# Editing a minibinder against a plant Copia-like domain

The starting design was a 69-residue helical minibinder set against a retrotransposon Copia-like N-terminal domain-containing protein from rosids. All structures and effects of edits were inferred from computer predictions, not measured.

Target: MEHTNSSTGVVVPSHSGFMSIKLDRTKYPLWLAQIVPILKSKSLMGFVNGTNQCPPEFKQDKDGKETTEVDPSYITWHQQDQMILGWINNSLSPPVLSTVARFTSAHATWSSLEKRYASHSKNRIQQLKNDLCNTRGDGLSVSDFVDKINHIADNLALAGKPIDDDELVTVIMNNIGSAYEITISSA

Starting design: MASRARRRSGRSYISRVLLRAVFRLFDSSDGGDSDSLIDRLIDIAMEAFPDDEEVNRVRRLVERRRRAA

Here is the predicted structure of the unmutated complex.
């Protein structure tokens, strides 16, 4: 956790307190789950969602005309935006970074990542749920079947949508195979 | 490294999911249908995780509760 060194109001991120998961195309929900609470705890969400807009670069005179004097509020805002941009960029795998490296603000980078990778996460989750429903235990040992189910459940958790207990029990019970059917005697 | 630790966690996770289902069925048991589901869940857990101490403990608990009834 980074402590604010607040004589200027600019939050300085701690490298040691930064995220352990780098964003690739399959980890966007987990990446969000790590970075959003940090941004909220430091009141920095406005830089990434665009609600804390860049103030004018130059001071205005008493007539409302732009001067040549740089406004200190712009300097402070810009420093904070660039620190957040650096955080975001350092949290990206090289292929992901290459898709956003041209952007020079935290908001532009954040919006591009959301637009590009939110839908990939939905498709990945749907594919994993389909795989879960289609995994059959017939012809497998119980241990091998459970290992296949574990693999899919693990990948759903990594994608940020862990399967709930009741659904998982239902899939296991329905798909484990005919070896566990109750035998009905007709003799 | 992280994927191996995650898989072992996930395997332990499945055993705990099965055991939580057993305990929910204990608390809401309506007779034979719940007992049949409990037995099936325990059989699956014992076959997939035969060396798991908690799975074995819950199996013995199920047996003891049946004898007391």
């Amino acid at each position: 956790m980074e402590h604010t060194n607040s004589s200027t109001g600019v939050v300085v991120p701690s490298h040691s307190g930064f995220m352990s998961i780098k964003l690739d195309r399959t980890k966007y929900p987990l990446w969000l789950a790590q970075i959003v609470p940090i941004l909220k705890s430091k009141s920095l969400m406005g830089f990434v969602n665009g609600t804390n807009q860049c103030p004018p670069e130059f001071k205005q005179d008493k007539d409302g005309k732009e001067t040549t004097e740089v406004d200190p509020s712009y300097i402070t805002w810009h420093q904070q935006d660039q620190m957040i941009l650096g955080w975001i960029n350092n949290s990206l795998s090289p292929p992901v970074l290459s898709t956003v490296a041209r952007f020079t603000s935290a908001h532009a980078t954040w919006s591009s990542l959301e637009k590009r990778y939110a839908s990939h996460s939905k498709n990945r989750i749907q594919q994993l749920k389909n795989d879960l429903c289609n995994t059959r235990g017939d012809g497998l040992s119980v241990s091998d079947f459970v290992d296949k189910i574990n693999h899919i459940a693990d990948n759903l958790a990594l994608a940020g949508k862990p399967i709930d207990d009741d659904e998982l029990v239902t899939v296991i019970m329905n798909n484990i195979g005919s070896a566990y059917e109750i035998t009905i005697s007709s003799a | 490294m992280a994927s191996r630790a995650r898989r072992r966690s996930g395997r332990s996770y499945i055993s705990r999911v099965l055991l939580r289902a057993v305990f929910r069925l204990f608390d809401s048991s309506d007779g034979g249908d719940s007992d049949s589901l409990i037995d099936r869940l325990i059989d699956i857990a014992m076959e997939a995780f035969p060396d798991d101490e908690e799975v074995n403990r819950v199996r013995r608990l199920v047996e003891r509760r049946r004898r007391a009834a």

The binder's second and third helices lay across a helical, largely hydrophobic patch running from the target's Val142 to Tyr180. Binder Arg11, Arg20 and Arg24 formed salt bridges with target Asp147, Asp165 and Asp166, respectively. Each mutant was made from, and compared with, the best design so far, called the reference.

## Mutant 1

The edits were leucine 18 to glutamate and isoleucine 44 to lysine. In helix 2, Leu18 grazed the target's Ile172; in helix 3, Ile44 rested against its Ile172, Ile176 and Tyr180. This mutant should bind far less tightly than the reference. No reliable pose emerged, plausibly because charges are costly to bury against hydrophobic side chains.

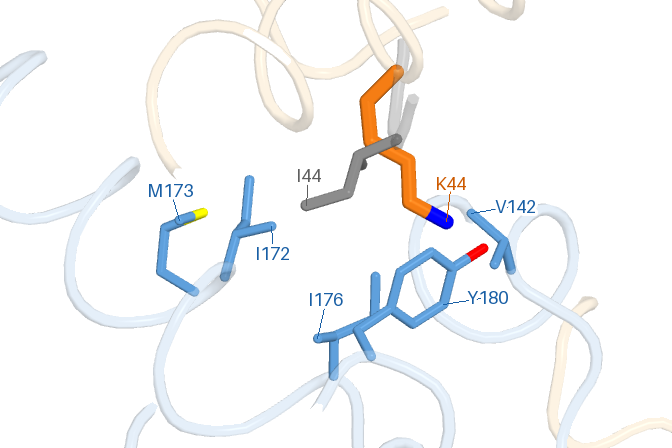
Isoleucine 44 to lysine, overlaid on the earlier pose near target Ile172, Ile176 and Tyr180, with the old side chain gray, the new orange and target residues blue. The close-ups each come from a single predicted structure, whose polar contacts are dashed; the text counts only contacts that most of the models share.

## Mutant 2

The edits were arginine 6 to asparagine and alanine 48 to leucine. Arg6, in helix 1, had no lasting target contact, while Ala48, in helix 3, met the target's Val146. Engagement would likely be severely impaired. The binder's placement became uncertain, perhaps because leucine needed more room than alanine had occupied.

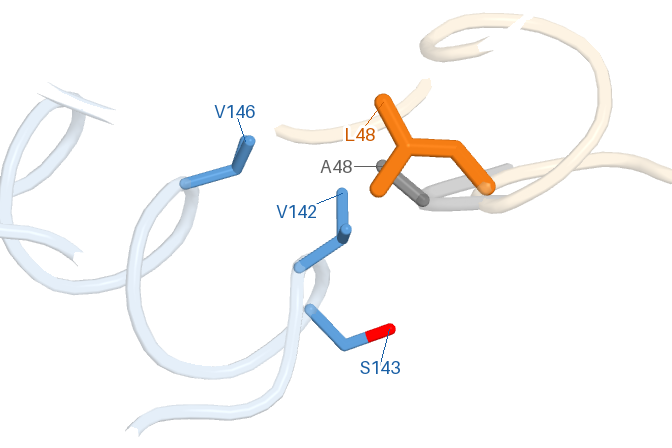
Alanine 48 to leucine, with target Val142, Ser143 and Val146.

## Mutant 3

This mutant combined arginine 7 to tyrosine, alanine 21 to glutamate and leucine 41 to glutamine. Arg7 lay off the interface, Ala21 in helix 2 brushed the target's Val169, and Leu41 in helix 3 leaned on its Met173. The predicted outcome was a large loss of binding. No dependable pose remained; polar groups at 21 and 41 may have suited these greasy neighbours poorly.

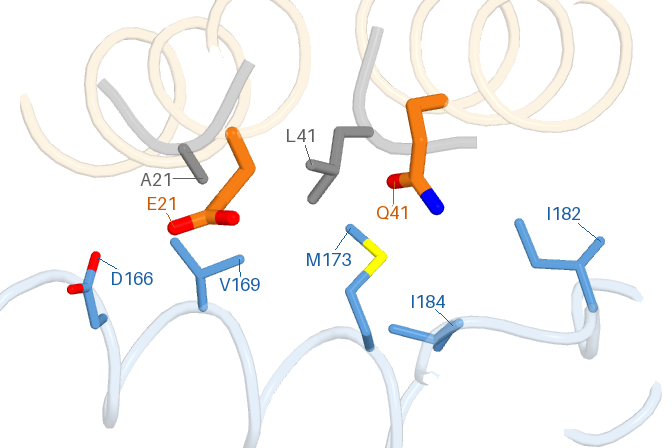
Leucine 41 to glutamine and alanine 21 to glutamate, with target Asp166, Val169 and Met173.

## Mutant 4

The edits were arginine 11 to glutamine and alanine 21 to serine. From a loop, Arg11 bonded to the target's Ser143 and Asp147; Ala21 just reached its Val169. The modelled interaction was preserved, and the reference stayed. Gln11 lost both bonds, Ser21 still brushed Val169, and binder Glu47 gained contact with target Tyr180. Arg11's bonds were apparently dispensable, and serine was probably small enough to fit.

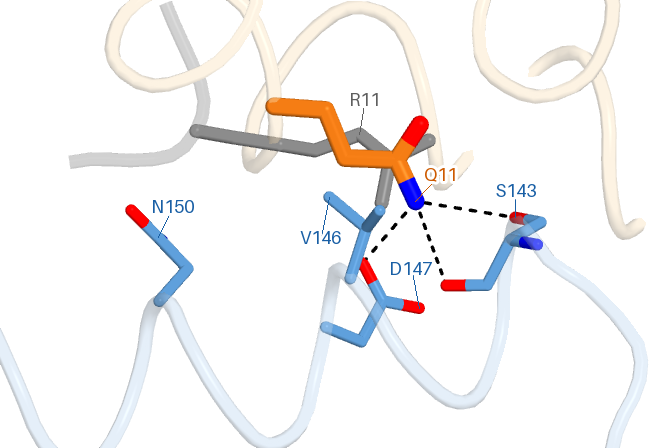
Arginine 11 to glutamine, with target Ser143 and Asp147.

## Mutant 5

Here arginine 7 to asparagine accompanied alanine 48 to methionine. Only Ala48 had touched the target, at Val146. Predicted binding weakened sharply, leaving no trustworthy pose. Even a flexible side chain may have crowded position 48, although the edit at 7 could have contributed.

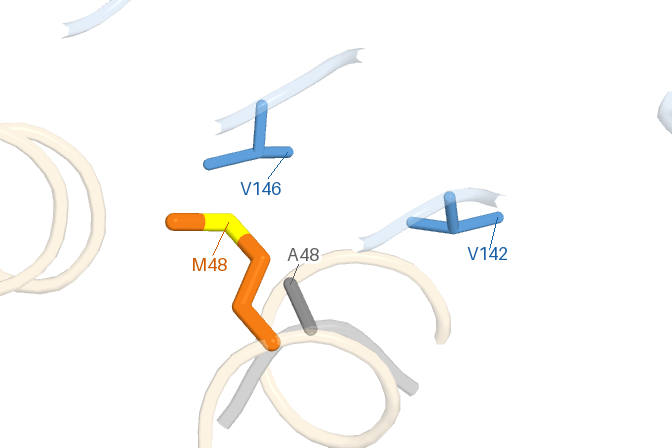
Alanine 48 to methionine, overlaid on the earlier pose beside target Val142 and Val146.

## Mutant 6

Helix 2 received valine 17 to asparagine and arginine 24 to alanine. Val17 sat against the target's Asp165 and Leu168, and Arg24 paired with its Asp166. The edits were expected to weaken binding greatly. The complex could not be modelled with confidence; losing hydrophobic contact, the salt bridge or both could explain this.

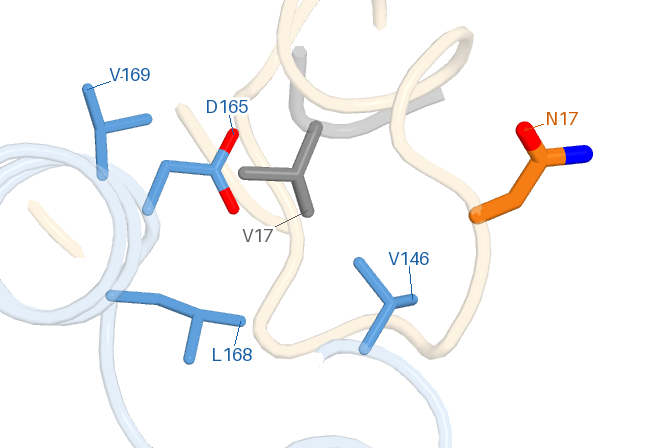
Valine 17 to asparagine, overlaid on the earlier pose near target Asp165 and Leu168.

## Mutant 7

The edits were arginine 24 to lysine, isoleucine 44 to valine and alanine 48 to valine. The original residues met the target's Asp166, its Ile172–Ile176–Tyr180 cluster and its Val146, respectively. This mutant should bind much less tightly. No clear pose survived, although charge and hydrophobicity were conserved, suggesting that shape mattered at one or more of these sites.

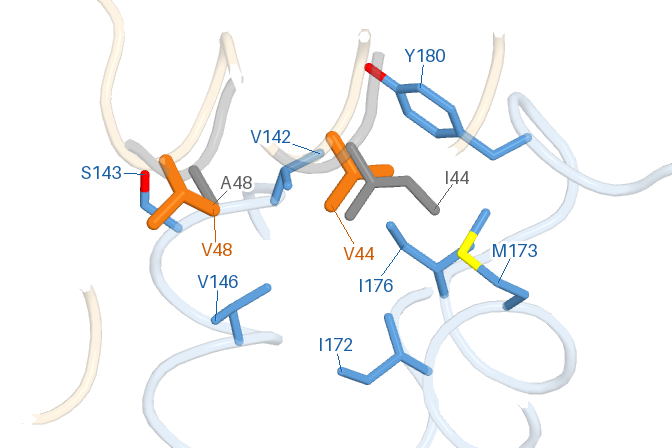
Isoleucine 44 and alanine 48 to valine, with target Val146, Ile172, Ile176 and Tyr180.

## Mutant 8

Helix 3 received arginine 40 to methionine and glutamate 47 to alanine. Arg40 lay against the target's Met173 and hydrogen-bonded to its backbone; Glu47 touched its Val142. Engagement would likely be preserved, so the reference stood. Met40 contacted Met173 and the target's Ile184, while Ala47 still met Val142. Nonpolar contact may have offset the lost hydrogen bond.

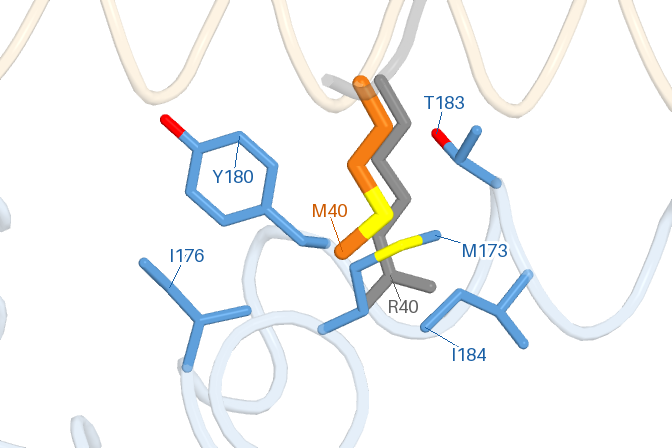
Arginine 40 to methionine, with target Met173 and Ile184.

## Mutant 9

The edits were arginine 11 to lysine and valine 17 to isoleucine. Arg11 engaged the target's Ser143 and Asp147, and Val17 its Asp165 and Leu168. The computed outcome was no real change in binding, and neither edit was kept. Lys11 disengaged, while Ile17 additionally reached target Val169. Binder Tyr13, Ala21 and Glu47 gained contacts with Asp165, Val169 and Tyr180, respectively. Position 17 apparently had room for a slightly larger hydrophobic residue.

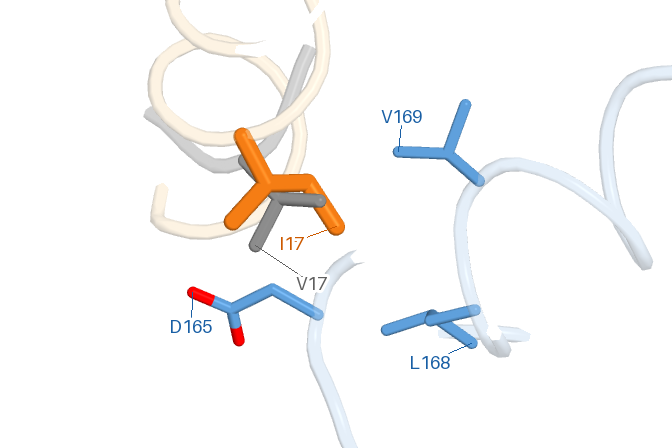
Valine 17 to isoleucine, with target Asp165, Leu168 and Val169.

## Mutant 10

This mutant paired arginine 7 to histidine with isoleucine 44 to tryptophan. Arg7 had no steady partner; Ile44 nestled among the target's Ile172, Ile176 and Tyr180. The modelled interaction was badly undermined, with no credible pose. Taken with the lysine and valine mutants, this suggested that position 44 needed isoleucine's particular shape, though it was never edited alone.

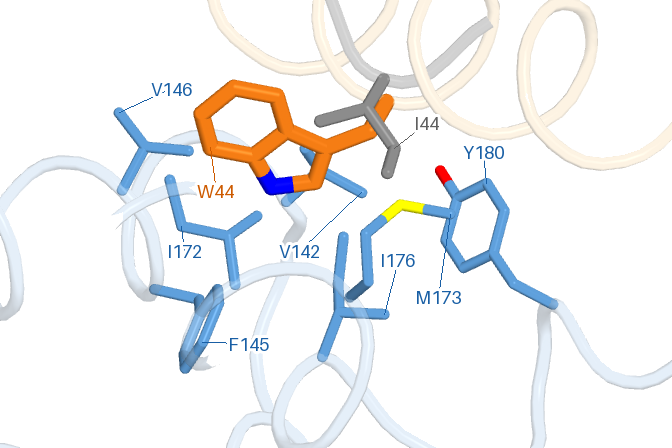
Isoleucine 44 to tryptophan, overlaid on the earlier pose near target Ile172, Ile176 and Tyr180.

## Mutant 11

Helix 3 received leucine 37 to lysine and arginine 40 to methionine. Leu37 skimmed the target's Met173, which Arg40 both touched and hydrogen-bonded. Predicted binding improved, and this mutant became the reference. Lys37 lay against Met173, Met40 met Met173 and Ile184, and binder Ala21 settled onto target Val169. Lysine's long aliphatic stem may have helped cover Met173 while its charge stayed exposed. Met40 had brought no gain alongside Ala47, but neither edit here was tested alone.

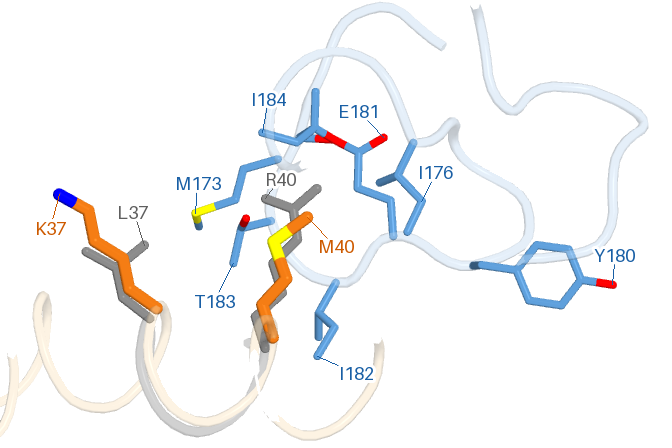
Arginine 40 to methionine and leucine 37 to lysine, with target Met173 and Ile184.

## Mutant 12

The edits were tyrosine 13 to glycine, aspartate 39 to glutamine and glutamate 47 to alanine. Tyr13, in a loop, touched the target's Leu168; in helix 3, Asp39 had no steady partner and Glu47 met its Val142. The edits were expected to strengthen binding, and all three passed into the new reference.

Gly13 left the interface, Gln39 grazed target Tyr180, and Ala47 kept Val142. Binder Ile14 gained target Ile172, and binder Asp43 lay against and hydrogen-bonded to Tyr180, while Met40 lost Ile184. Shedding a bulky ring and two negative charges may have let the helices settle differently, but no single edit could be credited.

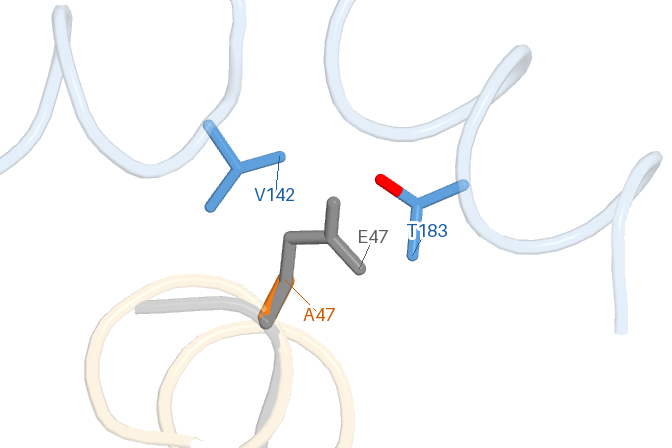
Glutamate 47 to alanine, with target Val142 and Thr183.

## Mutant 13

The edits were serine 9 to glycine in helix 1, serine 12 to isoleucine in the following loop, and methionine 46 to arginine in helix 3. None of these sites steadily touched the target. This mutant should bind about as well as the reference, which was retained. The new residues also made no lasting contact, probably explaining the indifference.

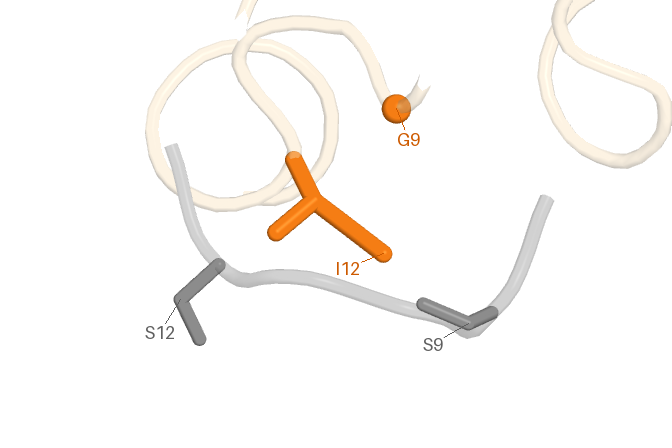
Serine 9 to glycine and serine 12 to isoleucine, with the old binder overlaid on the new pose and no target residue nearby.

## Mutant 14

Three loop positions without steady target contacts received alanine 2 to valine, serine 12 to isoleucine and serine 29 to glycine. Engagement would likely be unchanged, and the reference remained. The added hydrophobic groups found no partner on the target.

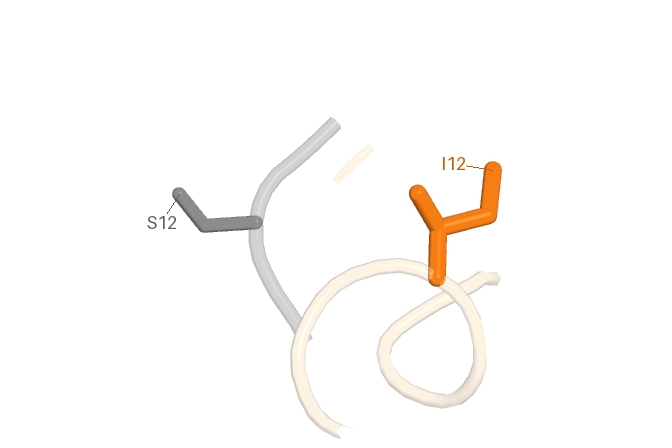
Serine 12 to isoleucine, with the old binder overlaid on the new pose and no target residue nearby.

## Mutant 15

Serine 12 to isoleucine was paired with aspartate 35 to arginine in helix 3, both away from the interface. The predicted outcome was no real change in binding, so neither was adopted. Both stayed clear of the target, presumably why even a charge reversal was tolerated.

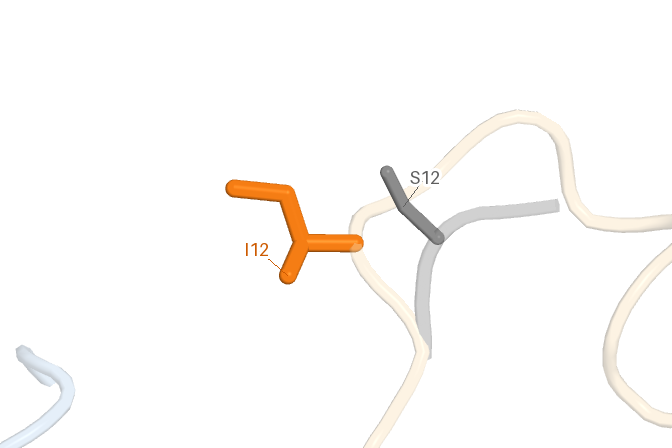
Serine 12 to isoleucine, with no target residue close enough to draw.

## Mutant 16

The edits were serine 28 to alanine in a loop and arginine 59 to histidine in helix 4, neither site being in steady target contact. The modelled interaction was preserved, and the reference stayed. Both replacements likewise remained off the interface.

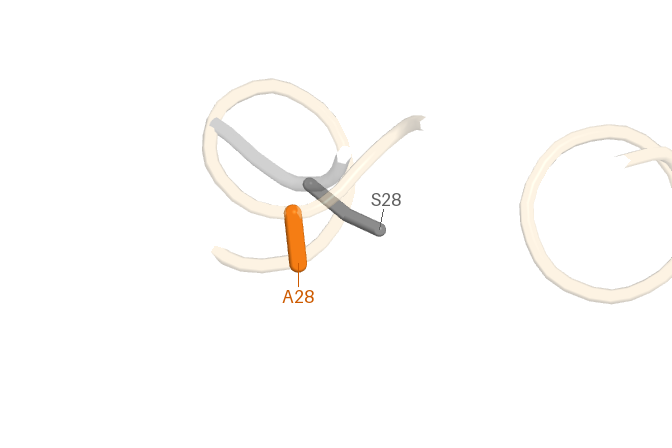
Serine 28 to alanine, with no target residue close enough to draw.

## What the target wants

The best design was mutant 12, carrying Gly13, Lys37, Gln39, Met40 and Ala47. Its interface was modelled confidently, and its predicted binding far exceeded the starting design's.

Final design: MASRARRRSGRSGISRVLLRAVFRLFDSSDGGDSDSKIQMLIDIAMAAFPDDEEVNRVRRLVERRRRAA

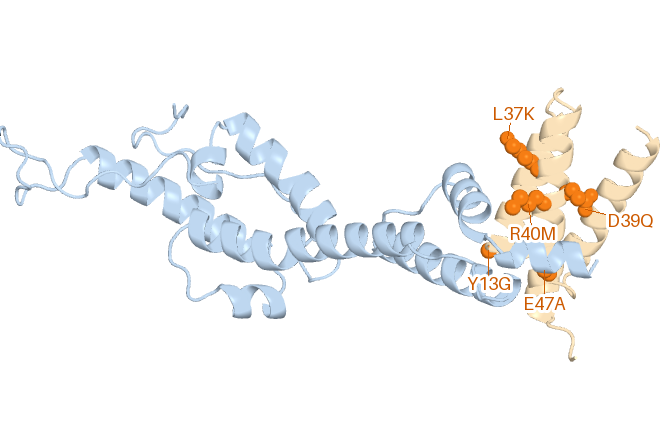
The final complex, with the target pale blue, the binder pale orange and side chains differing from the start as orange spheres.

The predictions favored a closely fitted hydrophobic core. Binder Ile14 covered the target's Val146, Ile149, Asn150, Leu168 and Ile172, and Ile44 met its Ile172 and Ile176. Valine or isoleucine at 17 suited Leu168, a small residue at 21 suited Val169, and Ala48 and Phe49 flanked Val146, with Ala47 against Val142. The aliphatic parts of Lys37, Met40 and Leu41 surrounded the target's Met173.

Around this core, the favored design kept Arg20 and Arg24 opposite the target's Asp165 and Asp166, and set Asp43 and Met40 against its Tyr180. Arg11's bonds appeared optional, and mutants edited only away from the interface gained nothing.

Although each rested on combined edits, the predictions argued against enlarging Ala48, replacing Ile44 or Arg24, placing charges at 18 or 21, and putting polar side chains at 17 or 41.